The target is a DUF2480 family protein from a Bacteroidota bacterium, and the sequence shown may be one domain of it.

Target sequence: MEEEKIINRVAQSGIVSIDLEDLVPYRDSKSVDIAEQLFQGLILKEADFRAWIKESDWLAYKDCDVAIHCSVDAVVPTWAYMLVASALQDYTSSVYFCSPAQLNAMVVERELSVIRPEDYLDKRVVIKGCGNRAISNHAYILLTSKLVPVVKSLMFGEPCSTVPVYKQRK

Starting binder, the first reference: GTVTEEQIRSGETAMDRVSLAIARVYFQFADKSPRVRRLAMRLSKELVRLEQREFAAGGASDAEIERRMRREIERARRELEREARQ

Backbone model:
Amino acid sequence: MEEEKIINRVAQSGIVSIDLEDLVPYRDSKSVDIAEQLFQGLILKEADFRAWIKESDWLAYKDCDVAIHCSVDAVVPTWAYMLVASALQDYTSSVYFCSPAQLNAMVVERELSVIRPEDYLDKRVVIKGCGNRAISNHAYILLTSKLVPVVKSLMFGEPCSTVPVYKQRK
Amino acid sequence: GTVTEEQIRSGETAMDRVSLAIARVYFQFADKSPRVRRLAMRLSKELVRLEQREFAAGGASDAEIERRMRREIERARRELEREARQ
Repeated sequence: MEEEKIINRVAQSGIVSIDLEDLVPYRDSKSVDIAEQLFQGLILKEADFRAWIKESDWLAYKDCDVAIHCSVDAVVPTWAYMLVASALQDYTSSVYFCSPAQLNAMVVERELSVIRPEDYLDKRVVIKGCGNRAISNHAYILLTSKLVPVVKSLMFGEPCSTVPVYKQRK
Repeated sequence: GTVTEEQIRSGETAMDRVSLAIARVYFQFADKSPRVRRLAMRLSKELVRLEQREFAAGGASDAEIERRMRREIERARRELEREARQ
């Protein structure tokens, strides 16, 4: 009775805390620029490229977020990007076709895609603000956009205080 | 840069030889003017896309694809020559 009563009070509160540092874990950022493998900065020679794939140290990318791109205005065959993605497969799954500047946004989109808004239906949600590392504003915006349609309320939380963001009208 | 006929012939695969021939046309015209350079880049991209489709299709021999691509590369070279005269 007493234990069930306590459990019921916690369940009835409906308060859920989300820490974006848990949802978007830190990983080193690295990039692979195909421009470095182009013949005279223009075209890609398949045999030279395959040799470079075979001889490169892909272990260096282990557990990293990786941007694959071409920094010069050239047509890179799609198979060349696929070879790089294939070479990275045993070391990291966090691989994107984007510039290094775009990499964080791509990572955030992917990591937050696992959020199921229905899991937060009618919950009072606190998104934690204070942490050990900077989390991009895009992550906060994206999470807010996913949750506002379904939550009872949304707050931004610091260890010492919270800031109301949204409250559903009755 | 430049691409010589010897470099083209020395390409290890038919695709590499075609790619080098495309690069040669680009470099022949890339320094003419900004306008001609833009056309040379656009045509080079179109030729590389065509190259990818031809070698991926699987229905023709490498020699046949090289011959088809040589005709398309020459067509692009003539367009660039006309543009460069303006």

No binding measurement stands behind anything below: structures and outcomes alike are computed.

## Mutant 1: Gln7→Ala / Phe27→Ile

Q: Gln7 is on the binder's helix 1 and Phe27 on its helix 2. One substitution shortens a polar side chain, and the other trades an aromatic ring for a smaller, branched one. How does the mutant compare with the reference?

A: It ranks lower, so the reference stands. In the reference, Phe27 packs against target residues Gln40 and Leu42, while Gln7 only grazes target Phe39. The mutant has no confidently predicted placement on the target, so no new contacts can be read. Isoleucine is still oily but lacks the ring, which may leave Leu42 less well covered. The two substitutions were made together, so the loss cannot be pinned on either.

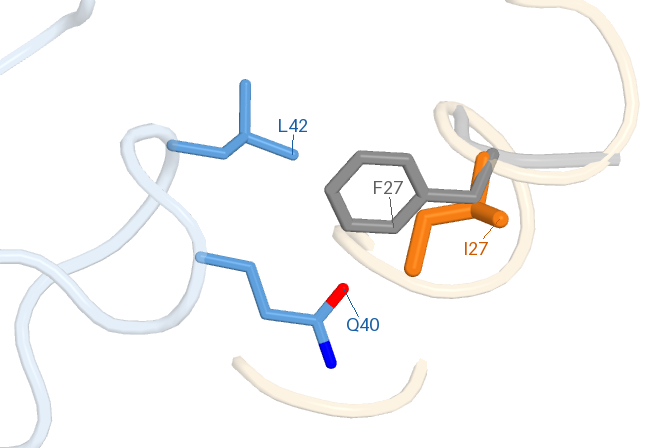
Close-up of Phe27→Ile laid onto the earlier pose, with the old side chain gray, the new one orange and target residues Gln40 and Leu42 blue. In every panel, a dashed line is a polar contact in that particular model; the text counts only contacts that most of the models share.

## Mutant 2: Val3→Ile / Asp16→Trp / Phe27→Asn

Q: Val3 lies in a loop near the binder's start; Asp16 and Phe27 are on helix 2. The substitutions add a little bulk, replace an acid with a large aromatic, and replace an aromatic with a polar amide. What happens to the ranking?

A: The mutant ranks lower and is not carried forward. In the reference, Val3 packs on target Phe39, Phe27 covers Gln40 and Leu42, and the Asp16 side chain hydrogen-bonds to the backbone of target Glu46 while resting on Lys45. None of this can be traced in the mutant, whose pose is uncertain. A likely factor is that tryptophan has no negative charge to offer beside Lys45, though three changes at once leave the blame shared.

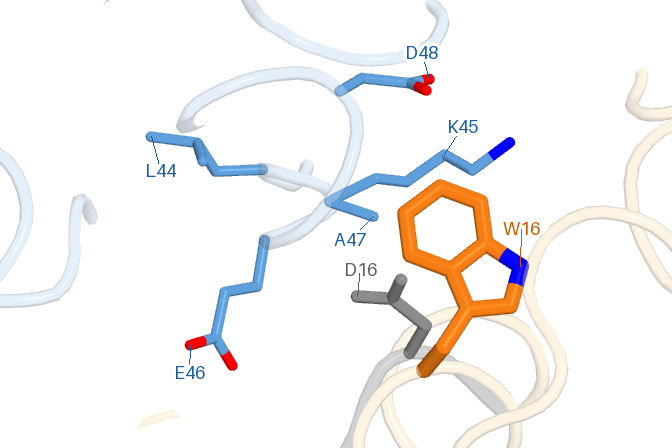
Close-up of Asp16→Trp laid onto the earlier pose, with target residues Leu44, Lys45, Glu46, Ala47 and Asp48.

## Mutant 3: Asp16→Glu / Lys45→Ile / Arg49→Gln

Q: Asp16 on helix 2 keeps its charge but grows longer. On helix 3, Lys45 and Arg49 both lose theirs. Does the mutant gain or lose ground?

A: Predicted affinity falls, and the reference is unchanged. The reference's Lys45 forms a salt bridge with target Asp73 and packs on Asp73 and Val75; Arg49 lightly touches Val75; Asp16 holds the Glu46 backbone. The mutant yields no dependable pose to compare. Isoleucine cannot pair with the charge of Asp73, which probably hurts, but the other two substitutions may contribute as well.

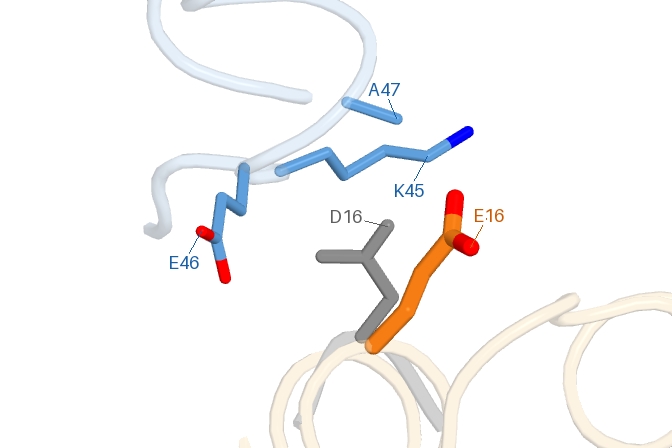
Close-up of Asp16→Glu laid onto the earlier pose, with target residues Lys45, Glu46 and Ala47.

## Mutant 4: Ala23→Gln / Phe27→Met

Q: Both positions are on helix 2. A tiny side chain becomes a long polar one, and phenylalanine becomes flexible, oily methionine. Which way does the ranking move?

A: Down; the reference is kept. Ala23 packs on target Ile43 in the reference, and Phe27 on Gln40 and Leu42. With both replaced, the predicted complex is no longer confident. Glutamine brings size and polarity to a spot beside an oily isoleucine, a plausible cause. Methionine at 27 may matter too, and this pair does not separate them.

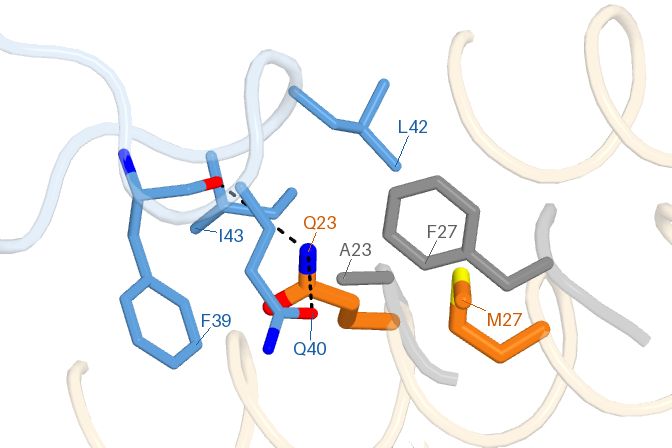
Close-up of Ala23→Gln and Phe27→Met, with target residues Phe39, Gln40, Leu42 and Ile43.

## Mutant 5: Met15→Tyr / Gln52→Glu

Q: Met15, on helix 2, gains an aromatic ring with a hydroxyl. Gln52, on helix 3, becomes an acid of nearly the same size. What is the effect?

A: The mutant ranks higher and becomes the reference, carrying both substitutions forward. Met15 only brushed target Glu46 and Trp79, whereas Tyr15 packs on Trp79 and hydrogen-bonds to it. Residue 52 previously packed on Pro77; as glutamate it also reaches Thr78 and Trp79, and its side chain hydrogen-bonds to the Thr78 backbone. Val48 picks up Pro77, while Ser19 lets go of Ile43. An aromatic, hydroxyl-bearing side chain suits a tryptophan neighbor, which may be part of the gain; how much belongs to each substitution is unknown.

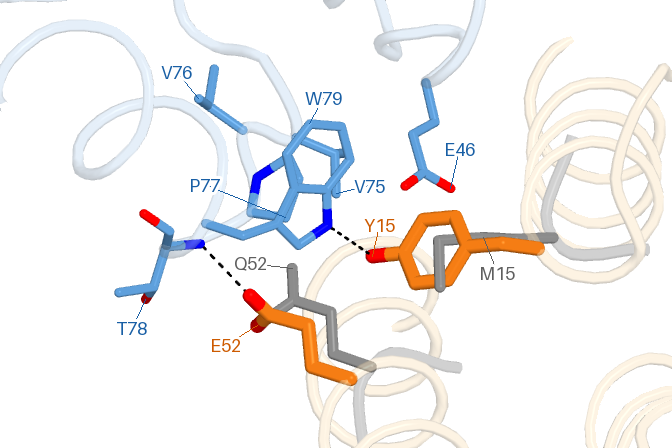
Close-up of Gln52→Glu and Met15→Tyr, with target residues Glu46, Val75, Val76, Pro77, Thr78 and Trp79.

## Mutant 6: Gly1→Ala / Val48→Ile

Q: Gly1 opens the binder's first loop and Val48 is on helix 3. Each substitution adds a single carbon. Is that enough to matter?

A: It is: the mutant ranks lower, and the reference remains. Yet the substituted residues hardly change their contacts. Ala1 still grazes target Gln40, and Ile48 still packs on Val75 and Pro77. The differences lie elsewhere. Tyr15 gives up its bond to Trp79 for one to the Leu44 backbone, Thr2 loses its backbone bond to Gln40, and Phe27 loses Leu42. Val3 regains Phe39, and Arg37 bonds to the Gly41 backbone. The losses may outweigh the gains, but the contacts do not show why two small additions would cause them.

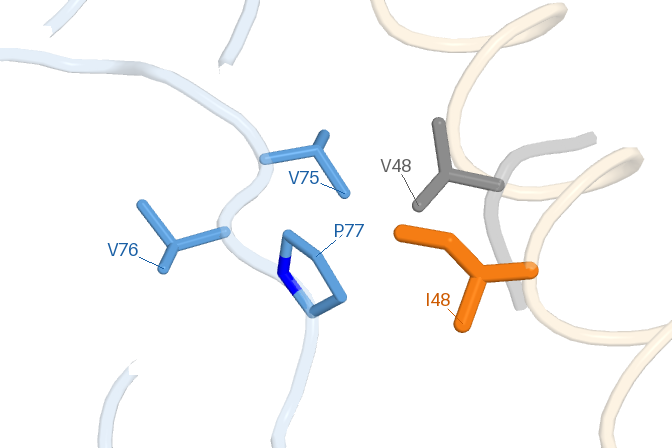
Close-up of Val48→Ile, with target residues Val75, Val76 and Pro77.

## Mutant 7: Asp16→Ala / Val48→Ile

Q: Val48→Ile returns, now joined by a substitution on helix 2 that cuts Asp16 back to a methyl group. How does this pair fare?

A: It ranks far lower, and the reference holds. There, Asp16 packs on target Lys45 and Glu46 and its side chain hydrogen-bonds to the backbone of Glu46 and Ala47. Alanine can make no such bond, and the mutant's placement is not confident. Since Ile48 kept its packing in the previous mutant, the loss of the acid is the likelier culprit, though the pair does not prove it.

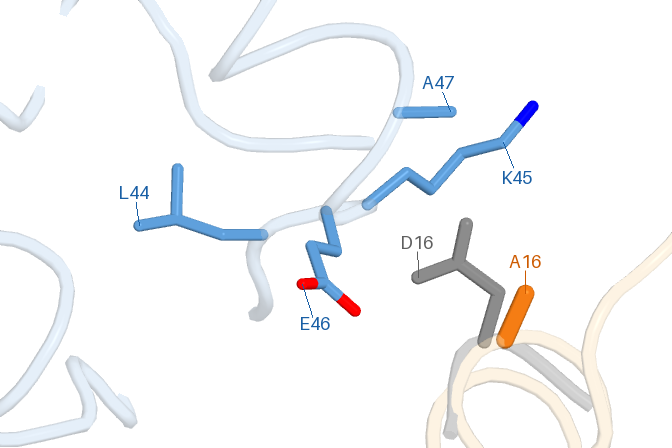
Close-up of Asp16→Ala laid onto the earlier pose, with target residues Leu44, Lys45, Glu46 and Ala47.

## Mutant 8: Thr13→Asp / Phe27→Gly

Q: Thr13, in the loop before helix 2, becomes an acid. Phe27 loses its side chain entirely. What does the prediction say?

A: Predicted affinity falls a long way, and neither substitution is kept. The reference's Phe27 packs on target Gln40 and Leu42, and Thr13 just touches Glu46. No trustworthy pose emerges for the mutant. Glycine has nothing with which to cover Leu42, a probable reason for much of the drop, although the new acid near Glu46 could also play a part.

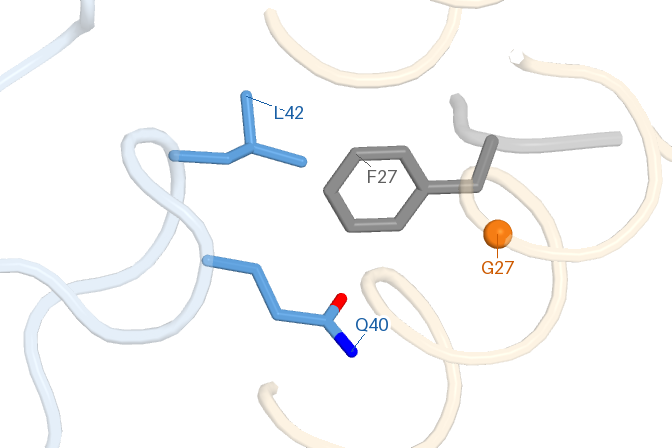
Close-up of Phe27→Gly, with target residues Gln40 and Leu42.

## Mutant 9: Gly1→Asp / Tyr15→Glu / Leu20→Tyr

Q: An acid enters the first loop at position 1. On helix 2, Tyr15 becomes an acid and Leu20 a larger aromatic. Where does the mutant land?

A: Far below the reference, which is retained. In that reference, Tyr15 packs on and hydrogen-bonds to target Trp79, Leu20 packs on Phe39, and Gly1 grazes Gln40. The mutant's interface cannot be modelled with confidence. Glutamate lacks the ring that tyrosine sets against Trp79, which may be costly, but three substitutions share the result.

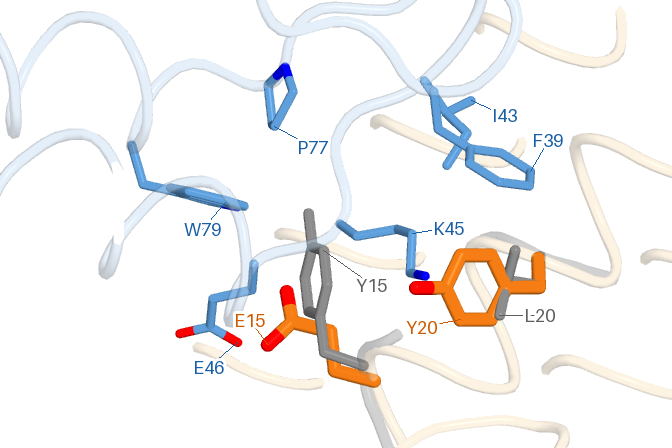
Close-up of Leu20→Tyr and Tyr15→Glu laid onto the earlier pose, with target residues Phe39, Ile43, Lys45, Glu46, Pro77 and Trp79.

## Mutant 10: Thr13→Leu / Asp16→Glu / Glu52→Arg

Q: Thr13 turns oily in its loop, Asp16 on helix 2 is lengthened again, and Glu52 on helix 3 has its charge reversed. What follows?

A: The mutant ranks far lower, leaving the reference in place. Two of the sites it alters carry side-chain bonds to the target backbone: Asp16 to Glu46 and Ala47, and Glu52 to Thr78. Neither survives in a pose that can be trusted. Glutamate at 16 keeps the charge but is longer, so it may not fit where aspartate does. It has now lost twice, both times in company, so the point stays tentative.

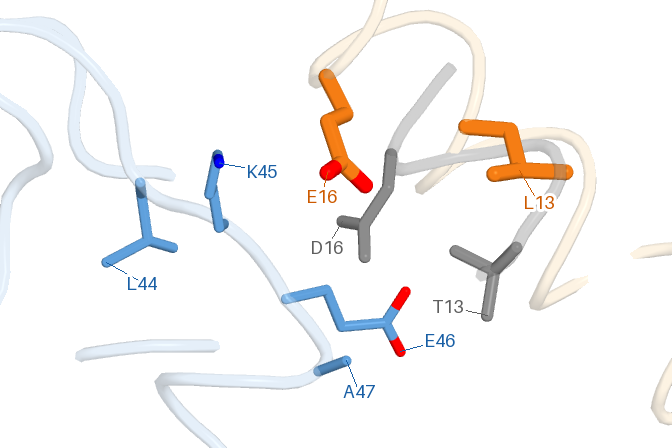
Close-up of Asp16→Glu and Thr13→Leu, with target residues Leu44, Lys45, Glu46 and Ala47.

## Mutant 11: Thr2→Glu / Met41→Lys / Glu46→Asp

Q: Thr2 is in the first loop; Met41 and the binder's own Glu46 are on helix 3. An acid replaces a small polar residue, a base replaces an oily one, and an acid is shortened. What is the outcome?

A: This mutant ranks higher and becomes the reference with all three substitutions. Met41 packed on target Leu42, Asp73 and Ala74; Lys41 gives up that packing for a side-chain hydrogen bond to the Asp73 backbone. A positive side chain near an acidic residue is a sensible match and may help. Glu2 keeps the backbone bond to Gln40 that Thr2 had, and position 46 has no steady contact before or after. Elsewhere, Val3 regains Phe39, Ser19 regains Ile43 and Arg49 packs on Val75, while Val48 loses Pro77. Credit is shared.

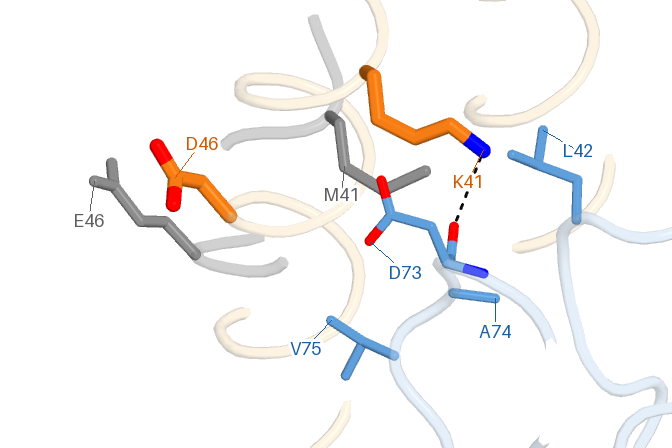
Close-up of Met41→Lys and Glu46→Asp, with target residues Leu42, Asp73, Ala74 and Val75.

## Mutant 12: Glu12→Asp / Ala23→Asp

Q: Glu12, in the loop before helix 2, is shortened, and Ala23 on helix 2 becomes charged. Does the ranking rise or fall?

A: It falls steeply, and the reference survives. Glu12 packs on target Ala47 there, and Ala23 sits lightly against Leu42 and Ile43. The mutant has no reliable pose. Placing a charge beside two oily residues is unfavorable in general, so Ala23→Asp is a reasonable suspect, but Glu12→Asp has not been excluded.

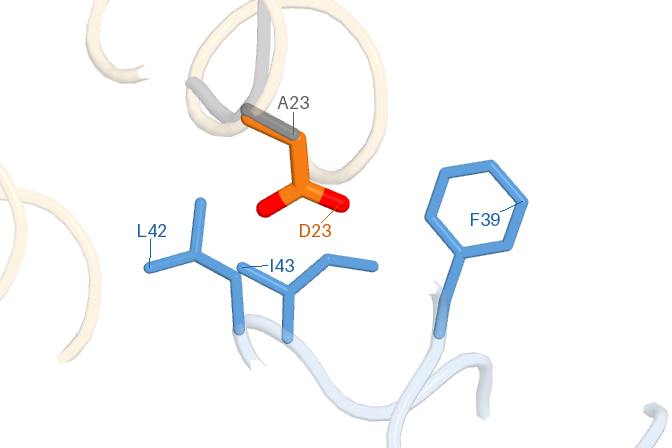
Close-up of Ala23→Asp laid onto the earlier pose, with target residues Phe39, Leu42 and Ile43.

## Mutant 13: Tyr15→Ala / Leu20→Phe / Ala23→Met

Q: All three positions are on helix 2. One side chain shrinks to a methyl group while two oily ones grow. What is the net effect?

A: A large drop in rank; nothing is carried forward. The reference relies on Tyr15 for packing and a hydrogen bond at target Trp79, on Leu20 for packing at Phe39, and on Ala23 for a light touch at Leu42 and Ile43. The mutant's pose is too uncertain to show what replaces them. Alanine offers neither ring nor hydroxyl to Trp79, a likely contributor, though the added bulk at 20 and 23 may also count.

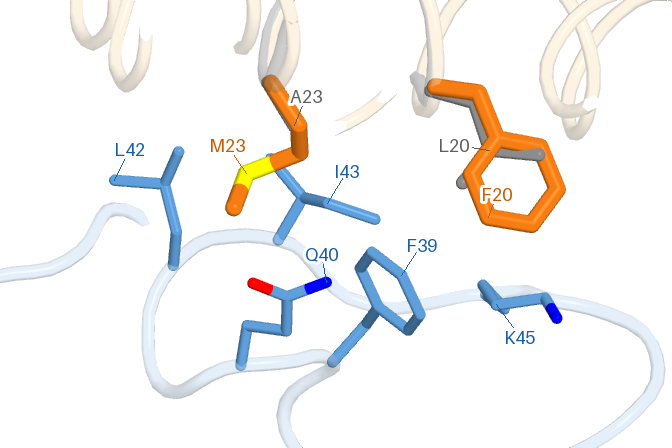
Close-up of Leu20→Phe and Ala23→Met laid onto the earlier pose, with target residues Phe39, Gln40, Leu42, Ile43 and Lys45.

## Mutant 14: Gln7→Glu / Ile65→Val

Q: Gln7 on helix 1 gains a negative charge, and Ile65 on helix 4 loses one carbon. Can such changes move the prediction?

A: They do: the mutant ranks higher, and both substitutions join the reference. Neither position has a steady contact with the target, before or after, and no other contact is reported to change. The contacts therefore offer no explanation, and the improvement is best left as unexplained.

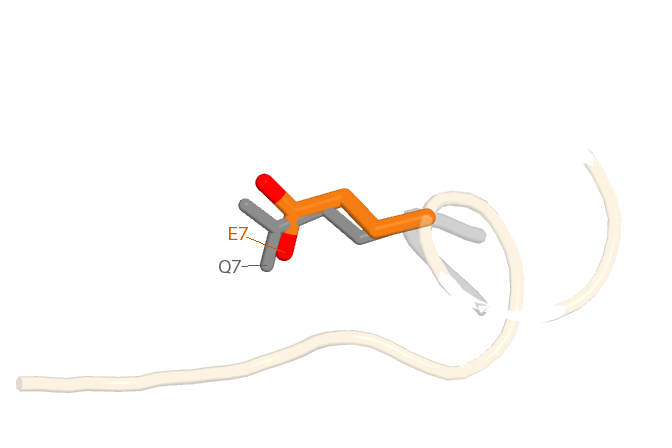
Close-up of Gln7→Glu, with no target residue close enough to be drawn.

## Mutant 15: Tyr15→Leu / Lys45→Trp

Q: Tyr15 on helix 2 becomes oily but not aromatic; Lys45 on helix 3 becomes aromatic but not charged. How does the mutant rank?

A: Far lower, so the reference is untouched. It has Tyr15 packed on and bonded to target Trp79, and Lys45 in a salt bridge with Asp73 while packing on Val75. Neither arrangement can be confirmed in the mutant, which lacks a confident pose. Tryptophan cannot replace lysine's charge opposite Asp73, which probably matters; leucine at 15 may add to the damage.

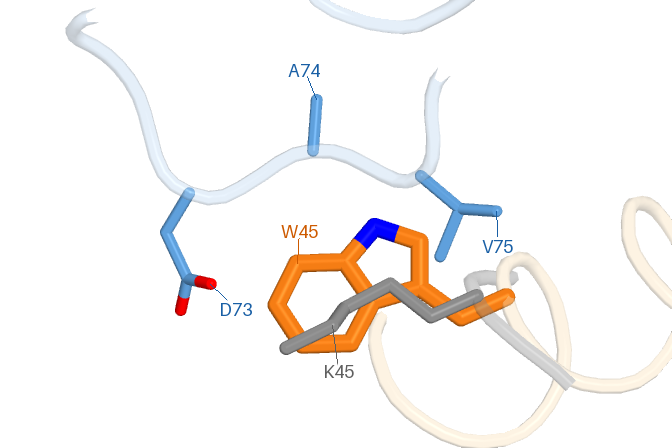
Close-up of Lys45→Trp, with target residues Asp73, Ala74 and Val75.

## Mutant 16: Leu20→Phe / Arg49→Val / Glu52→Trp

Q: Leu20 on helix 2 becomes aromatic. On helix 3, Arg49 and Glu52 trade their charges for oily side chains. What is predicted?

A: The mutant ranks far lower and is dropped. The reference uses Leu20 against target Phe39, Arg49 against Val75, and Glu52 against Pro77, Thr78 and Trp79, with a side-chain bond to the Thr78 backbone. The mutant's placement is not dependable. Tryptophan has no acid group to make the bond that glutamate makes, one plausible reason among three entangled substitutions.

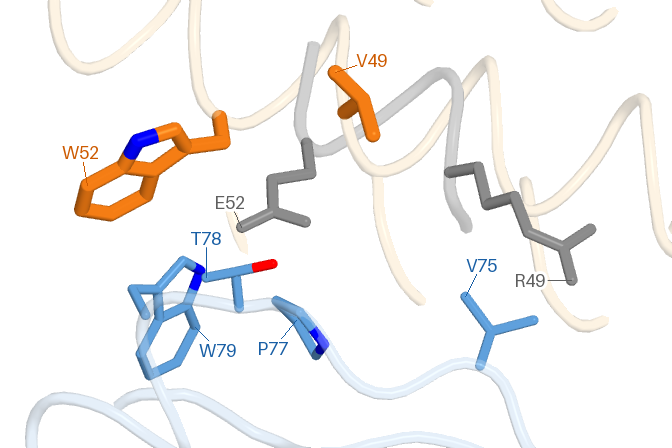
Close-up of Glu52→Trp and Arg49→Val, with target residues Val75, Pro77, Thr78 and Trp79.

## Mutant 17: Glu2→Arg / Thr13→Ala / Tyr15→Phe

Q: Glu2 in the first loop reverses its charge, Thr13 loses its hydroxyl, and Tyr15 loses only its hydroxyl while keeping the ring. What changes?

A: Predicted affinity falls, and the reference stays. This time the pose is readable. Phe15 still packs on target Trp79 but no longer hydrogen-bonds to it. Arg2 keeps the backbone bond to Gln40, Ala13 loses a slight touch on Glu46, and Glu12 comes away from Ala47, while Glu52 gains a bond to Thr78. The missing hydroxyl at 15 may explain part of the fall, but the other substitutions prevent a firm verdict.

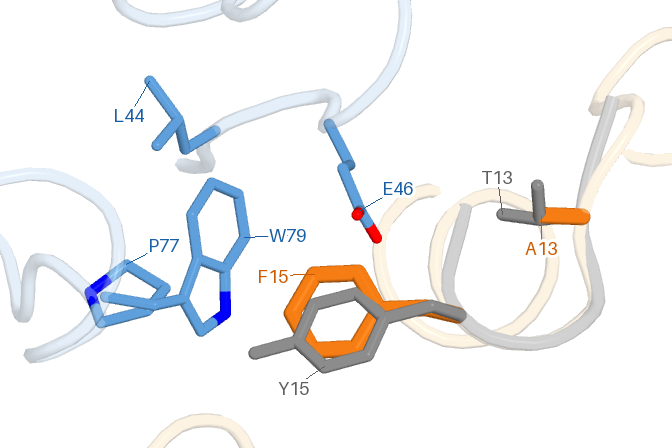
Close-up of Tyr15→Phe and Thr13→Ala, with target residues Leu44, Glu46, Pro77 and Trp79.

## Mutant 18: Gly11→Ala / Ser19→Ala / Ser44→Val

Q: Gly11 is in the loop before helix 2, Ser19 on helix 2 and Ser44 on helix 3. Every substitution makes its site a little oilier. What results?

A: The mutant ranks higher and replaces the reference, with all three substitutions kept. Ser44 barely met target Leu42, while Val44 packs on it; an oily side chain suits an oily neighbor, which may help. Ala19 touches Ile43 and Leu44 only lightly, where Ser19 packed on Ile43. Position 11 has no steady contact either way. Leu20 gains Lys45, but Glu2 loses its backbone bond to Gln40 and Glu12 loses Ala47. The gain belongs to the set.

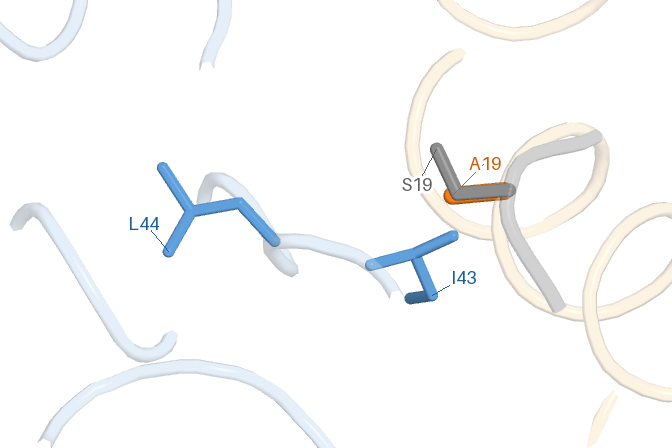
Close-up of Ser19→Ala, with target residues Ile43 and Leu44.

## The final design

This last mutant is the best of the series, and it ranks far higher than the starting binder.

Final sequence: GEVTEEEIRSAETAYDRVALAIARVYFQFADKSPRVRRLAKRLVKDLVRLEEREFAAGGASDAEVERRMRREIERARRELEREARQ

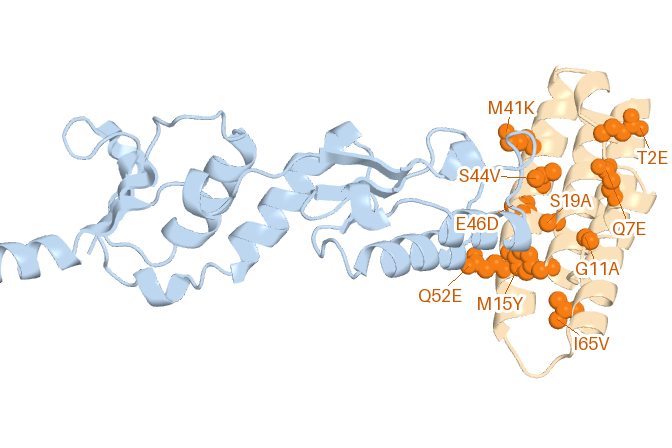
The whole final complex, with the target pale blue, the binder pale orange and the side chains that differ from the start shown as orange spheres.

## What this target wants from a binder

The predictions favor a binder that presents helices 2 and 3 to the target, with a different chemistry at each patch. Near target Gln40 and Leu42, they favor phenylalanine at 27: isoleucine, asparagine, methionine and glycine all ranked lower, though always with other substitutions. Valine at 44 appears to add oily cover over Leu42. Position 20 favors leucine, and position 23 favors small alanine; larger or charged replacements lost, again in company.

Near target Lys45, Glu46 and Ala47, aspartate at 16 looks important. Tryptophan, alanine and the longer glutamate all lost, which suggests that both charge and length matter. Near Trp79, tyrosine at 15 is favored for its ring and hydroxyl together; phenylalanine kept the packing but still ranked lower as part of a set.

Around target Asp73, lysine at 45 supplies a salt bridge, and uncharged replacements lost. Lysine at 41 came in with a gain. At 48, valine is the safer choice over isoleucine, and arginine at 49 outlasted glutamine and valine. Glutamate at 52 suits Pro77, Thr78 and Trp79, where arginine and tryptophan fared badly.

What to avoid, then, is removing the charges at 16 and 45, stripping the rings at 15 and 27, or crowding 23. Substitutions away from the interface can also shift the prediction, sometimes for reasons the contacts do not reveal.